# Editing a nanobody against a plant clustered mitochondria protein

The target is a clustered mitochondria protein N-terminal domain-containing protein from Mesangiospermae, possibly just one domain of it.

Target sequence: MAPKSGKGKTNKAKAEKKKKEEKAVAPSLVDIIVVTPFDSQVVLKGISTDKILDVRKLLAVKVETCHFTNYSLSHEVKGQRLNDRVEVVTLKPCLLRMVEGR

Starting nanobody (VHH) sequence: QVQLVESGGGLVQAGGSLRLSCAASGFTIYTSVMYWYRQAPGKEREWVAAIIANLGYIEYADSVKGRFTISRDNAKNTVYLQMNSLKPEDTAVYYCYVYKGRPYWGQGTQVTVSA

Predicted starting complex, target first:
Amino acid sequence: MAPKSGKGKTNKAKAEKKKKEEKAVAPSLVDIIVVTPFDSQVVLKGISTDKILDVRKLLAVKVETCHFTNYSLSHEVKGQRLNDRVEVVTLKPCLLRMVEGR
Amino acid sequence: QVQLVESGGGLVQAGGSLRLSCAASGFTIYTSVMYWYRQAPGKEREWVAAIIANLGYIEYADSVKGRFTISRDNAKNTVYLQMNSLKPEDTAVYYCYVYKGRPYWGQGTQVTVSA
Repeated sequence: MAPKSGKGKTNKAKAEKKKKEEKAVAPSLVDIIVVTPFDSQVVLKGISTDKILDVRKLLAVKVETCHFTNYSLSHEVKGQRLNDRVEVVTLKPCLLRMVEGR
Repeated sequence: QVQLVESGGGLVQAGGSLRLSCAASGFTIYTSVMYWYRQAPGKEREWVAAIIANLGYIEYADSVKGRFTISRDNAKNTVYLQMNSLKPEDTAVYYCYVYKGRPYWGQGTQVTVSA
């Protein structure tokens, strides 16, 4: 059947050239560290406008965390539970703990 | 079994340097989130720095950024805090901290910075 990857090469080159021209303000990249209930760490690649709700969405699609469905997120340093509207950039460090059941 | 032992505190003049050590036992620091906290007299305990060695993740409180450096020696299972350009406001008991099913704190090491 037809080669599936042949058309991607040309589009990739044009996309990179277009990206080079762009000067619009973009949200910055943010590493969000989440400690799971098993004391392992997952790194989420978010953006500066992300909120805790967006963190939940990211956790829901990762194989390491998608099976956790009943949990809350707490700021590791302050120990306080974070509602979904909190912006991740206000958290220093951006280091969260998944707490099962609540 | 989890144990943290801090050392390296002392009296130093403003502008000076100290290196704190936190020797860990009962778990490996390489895959753990390791923290430094401090508590000045009459104040609440405050976060200073964090490291996750296997992720290359390091972060500092704004008040110490550029002056303090957190590091580790995985073979010795030990975390360090190099404190440079010390100020009197850095005077505190410094604690190493880890969460392994529950919180664990070291005994603390006193740092005193004289004017």

The site combines the target's strand residues Ile33, Val35, Asp39, Gln41, Val43, Leu95 and Arg97 with its loop residues Glu76, Val77, Lys92 and Pro93. Residues are numbered sequentially along each chain, not by an antibody scheme.

All structures here are computed, and every reported effect is a model's assessment of the interface rather than a measurement. Each design is made from, and compared with, the best one so far, called the working design.

## CDR1 and CDR3 beside the target's Leu95 and Arg97

Problem: Is Y35F likely to be harmful to binding?

Solution: No, it is predicted to be beneficial. In CDR1, the binder's Tyr35 hydrogen-bonds to the target's Glu76 and rests against Glu76 and Leu95. Phenylalanine lacks the hydroxyl and gives up that bond, but keeps both packing contacts and adds the target's Val77. A partly buried hydroxyl must make up for the water it sheds, so this largely greasy patch may prefer a nonpolar side chain. Y35F enters the working design.

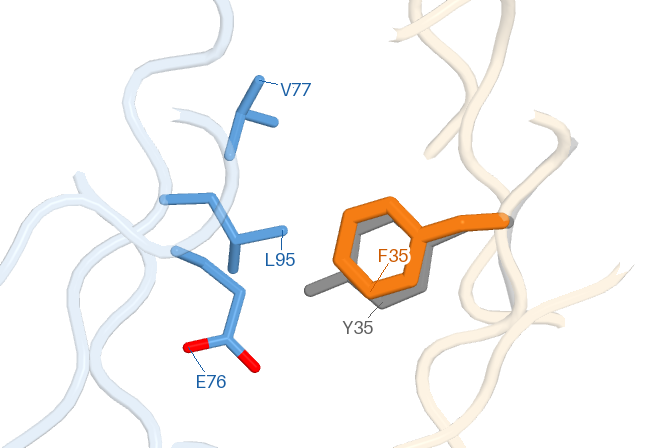
Y35F beside the target's Glu76, Val77 and Leu95, with the old side chain in gray, the new one in orange and target residues in blue. The close-ups each come from a single predicted structure, whose polar contacts are dashed; a bond that most other predictions lack is treated as absent in the text.

Problem: Any predicted binding penalty from Y99H?

Solution: None; the model gives it a bonus. The binder's Tyr99, in CDR3, simply lies against the target's Arg97. Histidine keeps that contact and forms hydrogen bonds to both Arg97 and the target's Asp39. Its ring nitrogens can donate and accept hydrogen bonds, which plausibly suits a spot flanked by opposite charges. Y99H is carried forward with Y35F.

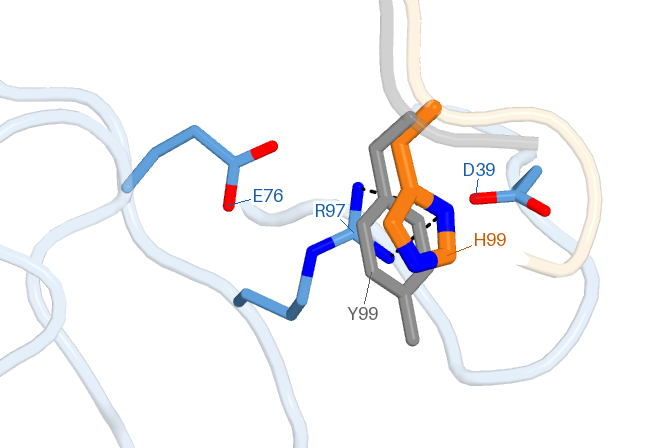
Y99H with the target's Asp39, Glu76 and Arg97.

## CDR2 and the CDR3 loop near the target's Asp39

Problem: How would you describe the predicted impact of Y57M on binding?

Solution: Negative, most likely. In CDR2, the binder's Tyr57 sits on the target's Ile33. Methionine touches Ile33 and the target's Asp31, while the binder's Leu55 also reaches Ile33 and its Lys65 is no longer close to the like-charged target Lys92. These changes look harmless and do not explain the loss. Perhaps a flexible chain covers this surface less well than a flat, rigid ring. The working design keeps Tyr57.

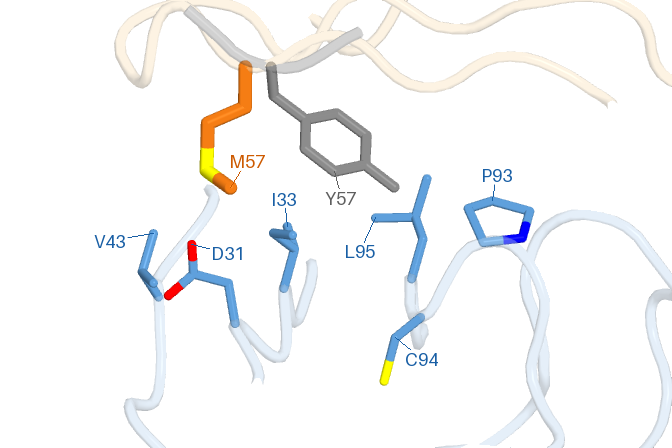
Y57M with the target's Asp31, Ile33, Val43, Pro93, Cys94 and Leu95.

Problem: Is K100N expected to harm binding?

Solution: No, it is likely neutral. The binder's Lys100, in CDR3, only grazes the target's Asp39, as does asparagine, so the positive charge seems to contribute little. The binder's Lys65 again loses its proximity to the target's Lys92, with no evident benefit. The edit is not kept.

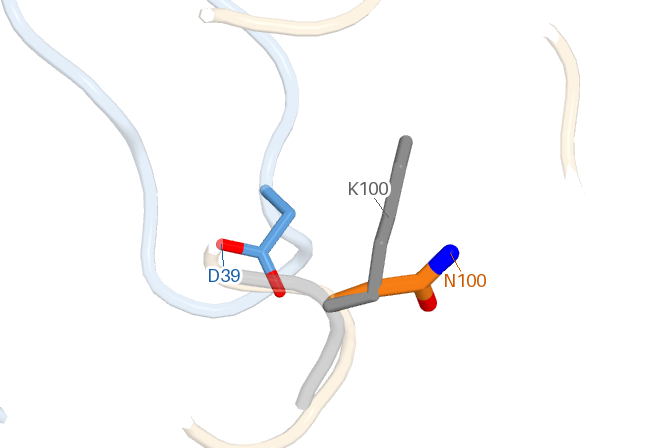
K100N near the target's Asp39.

Problem: Does Y57W carry a binding penalty in the model?

Solution: No, it brings a bonus. Where the binder's Tyr57 rests on the target's Ile33 alone, tryptophan spans Ile33, Pro93 and Leu95. Its broad double ring probably buries more of this nonpolar surface. The binder's Lys65 also parts from the target's Lys92, but that happens with Y57M and K100N too, making it an unlikely explanation. The working design is now Y35F/Y57W/Y99H.

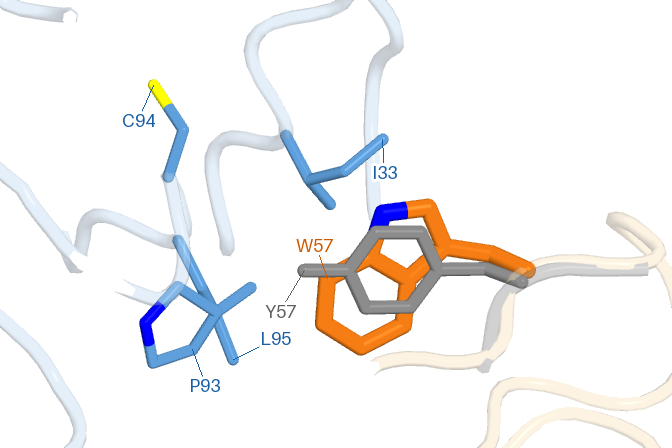
Y57W with the target's Ile33, Pro93, Cys94 and Leu95.

Problem: What impact is K100R predicted to have on binding?

Solution: Negligible, most likely. Arginine preserves the positive charge at binder position 100 and offers more hydrogen-bond donors, yet it only skims the target's Asp39, as lysine does. Having an acid nearby does not guarantee a salt bridge. Lys100 stays.

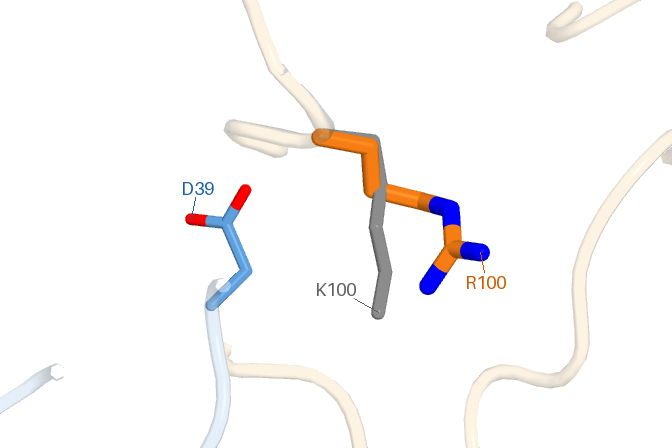
K100R near the target's Asp39.

## CDR2 at the target's Lys92 and Pro93

Problem: Is E59D likely to be harmful to binding?

Solution: No, the prediction is neutral. The binder's Glu59 lies against the target's Pro93. The shorter aspartate keeps that contact and also meets the target's Lys92, forming a salt bridge. However, the binder's Lys65 is once more close to Lys92. That repulsion may offset the new attraction, or an exposed salt bridge may simply be worth little. The working design retains Glu59.

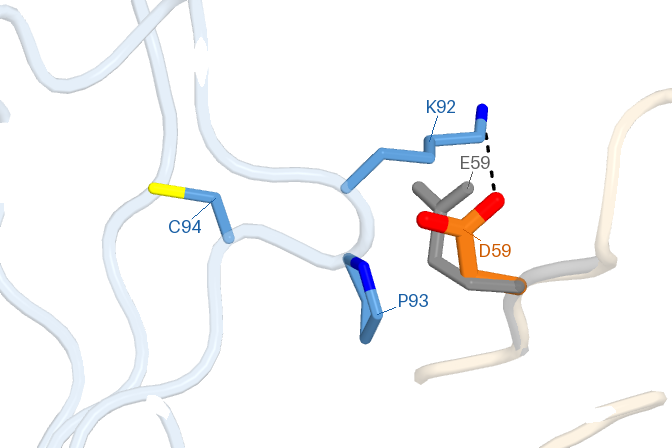
E59D with the target's Lys92, Pro93 and Cys94.

Problem: Any computed binding penalty from E59I?

Solution: Yes, a large one. Isoleucine rests on the target's Pro93 just as the binder's Glu59 does, so the contacts do not account for it. Since glutamate and aspartate perform alike, a reasonable inference is that this position benefits from a negative charge near the target's Lys92, or at least from a polar group. The edit is discarded.

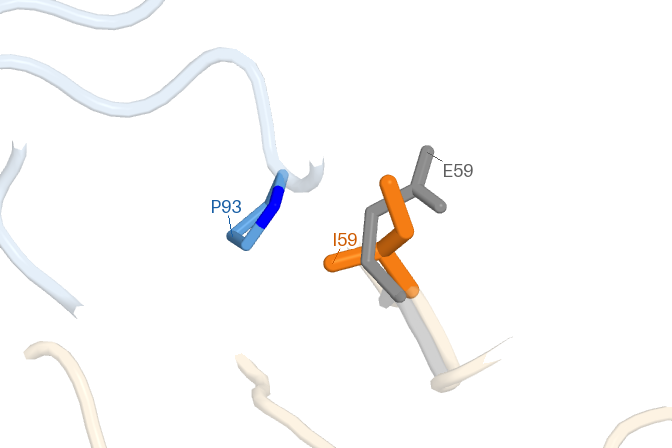
E59I beside the target's Pro93.

## The CDR1 strand and the CDR3 loop

Problem: How would you describe the modelled impact of F35L on binding?

Solution: Probably negligible. In the working design, the binder's Phe35 packs against the target's Glu76 and Leu95. The smaller leucine makes only light contact with these and Val77, while the binder's framework residue Tyr37 gains a hydrogen bond to the backbone of the target's Val77. That bond may compensate for the looser packing. Phe35 is retained.

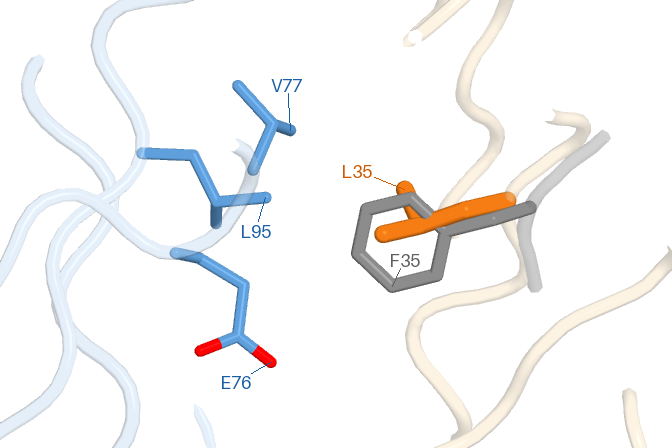
F35L with the target's Glu76, Val77 and Leu95.

Problem: Is G101I predicted to harm binding?

Solution: Yes, it is likely harmful. The backbone of the binder's Gly101, in CDR3, hydrogen-bonds to the target's Asp39, whereas isoleucine makes no lasting contact with the target. The binder's His99 also loses its bond to Asp39. In exchange, His99 gains a backbone hydrogen bond to the target's Arg97 and the binder's Lys100 forms a salt bridge with Asp39, apparently not enough to compensate. Glycine allows backbone shapes that a branched residue resists, and this loop may depend on one. Gly101 stays.

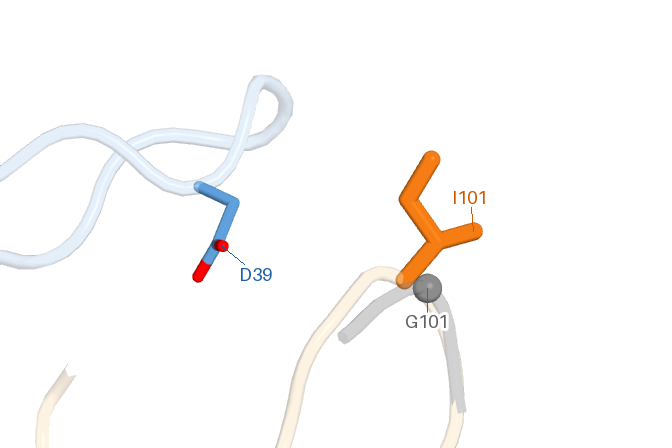
G101I near the target's Asp39.

Problem: Is any binding penalty expected from S32A?

Solution: None, and no bonus either. The binder's Ser32, in CDR1, just brushes the target's Gln41, and alanine does the same. The serine hydroxyl appears to do little for the interface. The working design is unchanged.

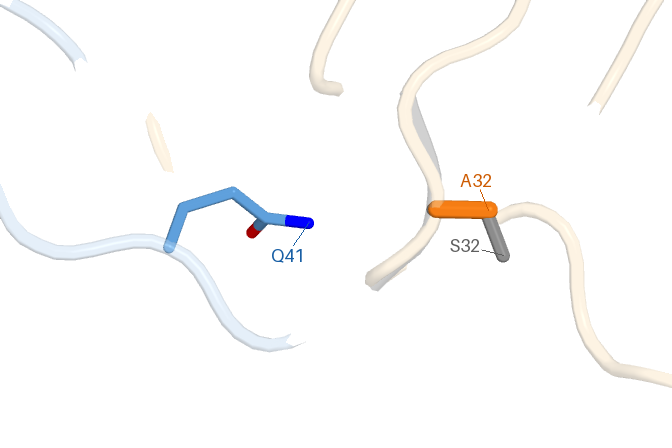
S32A near the target's Gln41.

Problem: With Trp57 now in the binder, how would you describe the predicted impact of K100N on binding?

Solution: Negligible, most likely. Asparagine and lysine again make only glancing contact with the target's Asp39. Together with K100R, this suggests that binder position 100 accepts different polar side chains, charged or not. The edit is not adopted.

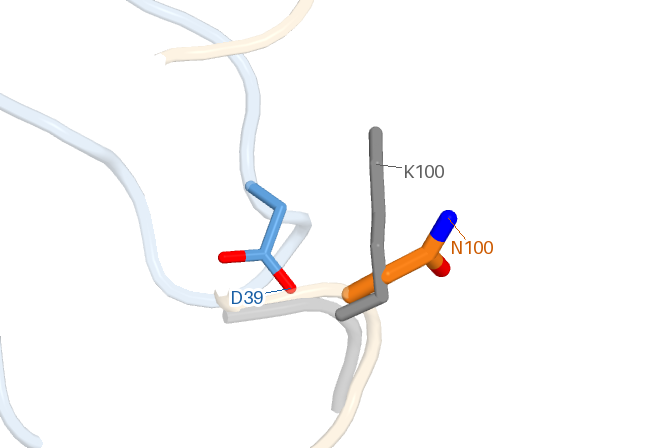
K100N near the target's Asp39, in the design carrying Trp57.

Problem: Is V33N likely to be harmful to binding?

Solution: Yes, it is predicted to be very harmful. The binder's Val33, in CDR1, packs against the target's Gln41. Asparagine hydrogen-bonds to Gln41 instead, and the surrounding interface shifts. The binder's Thr31 loses its backbone hydrogen bond to Gln41, its Ile52 leaves that same residue, and its Trp57 comes off the target's Pro93.

There are new contacts too: the binder's Phe35 and Tyr37 engage the target's Val77, and its Leu55 touches the target's Ile33. Even so, valine seems to hold Gln41 in a better arrangement, which shows how a polar target residue can favor a nonpolar partner. Val33 is kept.

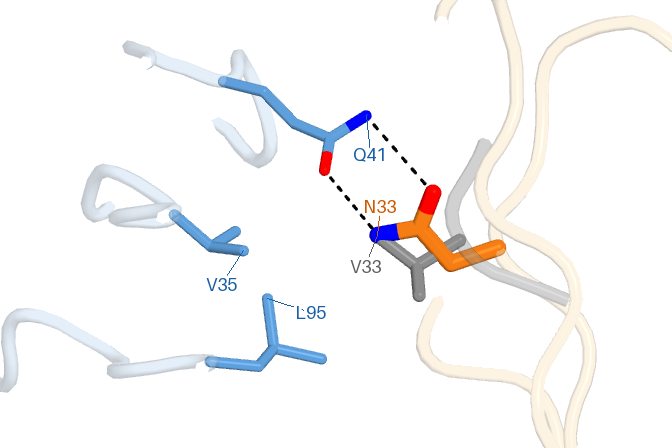
V33N with the target's Val35, Gln41 and Leu95.

## Binder rings facing the target's Glu76 and Pro93

Problem: Any predicted binding penalty from Y97D?

Solution: Yes, a penalty. The binder's Tyr97, in CDR3, has only marginal contact with the target's Glu76, and aspartate has no stable target contact at all. So small a change in contacts hardly explains the result. The new negative charge may be repelled by Glu76, or the ring may help support the binder's own loop. Tyr97 stays.

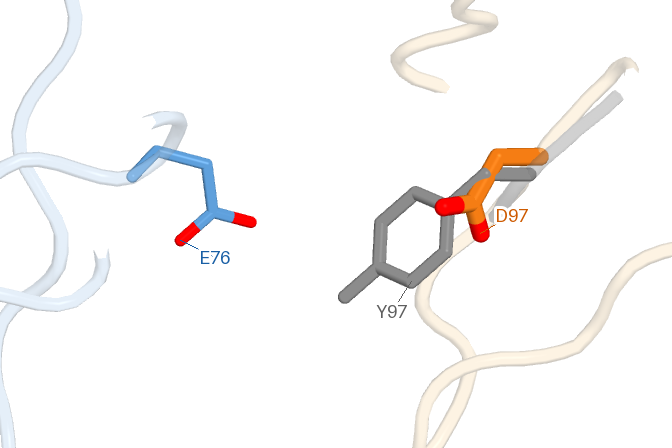
Y97D near the target's Glu76.

Problem: How would you describe the computed impact of W57V on binding?

Solution: Strongly negative, most likely. The binder's Trp57 covers the target's Ile33, Pro93 and Leu95, while valine scarcely reaches Ile33. Valine and methionine are both hydrophobic and both lose to an aromatic residue here, so greasiness alone seems insufficient. The patch appears to reward a broad ring. Trp57 remains.

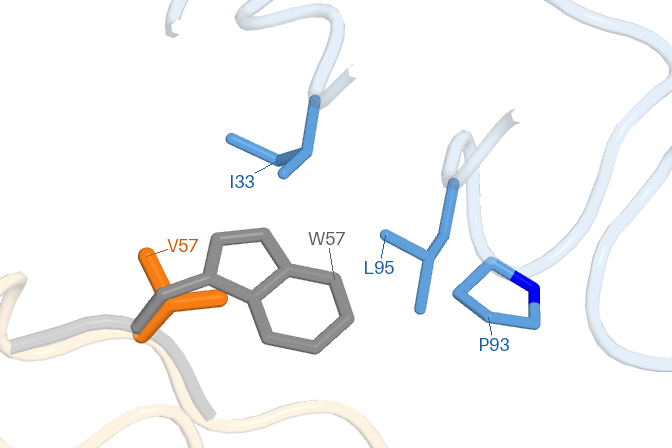
W57V with the target's Ile33, Pro93 and Leu95.

Problem: Is F35I expected to be harmful to binding?

Solution: No, it is likely neutral. Isoleucine trades the packing of the binder's Phe35 on the target's Glu76 and Leu95 for faint contact with Glu76 and Val77. The binder's Tyr37 now leans on Val77 and hydrogen-bonds to its backbone, and its His99 packs against the target's Asp39. As with leucine, neighbors may make up for the smaller side chain. The working design keeps Phe35.

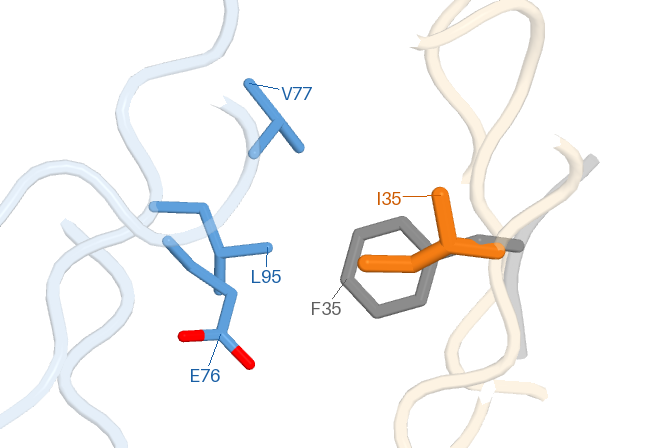
F35I with the target's Glu76, Val77 and Leu95.

## The whole interface

The best design overall is Y35F/Y57W/Y99H. It is predicted to bind far better than the starting nanobody, and the model is confident in its interface.

Final sequence: QVQLVESGGGLVQAGGSLRLSCAASGFTIYTSVMFWYRQAPGKEREWVAAIIANLGWIEYADSVKGRFTISRDNAKNTVYLQMNSLKPEDTAVYYCYVHKGRPYWGQGTQVTVSA

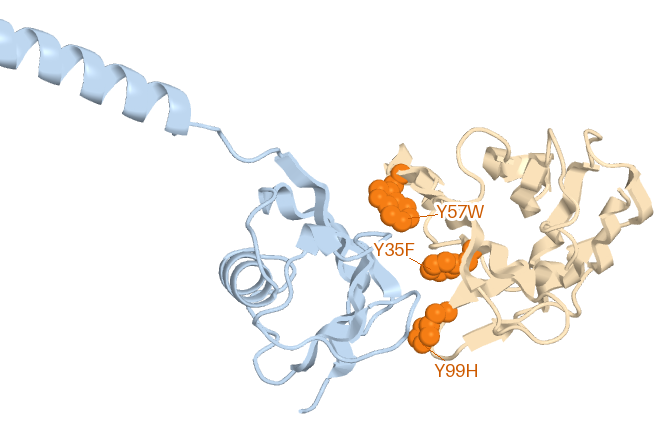
The final complex, with the target in pale blue, the binder in pale orange and the side chains that differ from the start as orange spheres.

The predictions favor a large aromatic residue at binder position 57, with tryptophan bridging the target's Ile33, Pro93 and Leu95. At binder position 35 they favor a nonpolar side chain, with phenylalanine, leucine and isoleucine performing similarly. Around the target's Gln41, they favor the binder's Val33, accompanied by Ile52 and the backbone of Thr31.

On the polar side, the model prefers the binder's His99 bonding to the target's Asp39 and Arg97, Gly101 presenting its backbone to Asp39, and an acidic residue at position 59 near the target's Lys92. The binder's Trp47 on the target's Val77 and Pro93, Leu55 on Val43, and Asp62 paired with Lys92 complete the modelled interface, though no edit tests them. Binder positions 32 and 100 tolerate the edits tried.

The predictions argue against valine or methionine at binder position 57, asparagine at 33, isoleucine at 59 or 101, and aspartate at 97. They also suggest that an extra hydrogen bond or salt bridge is a poor trade when it displaces contacts already in place.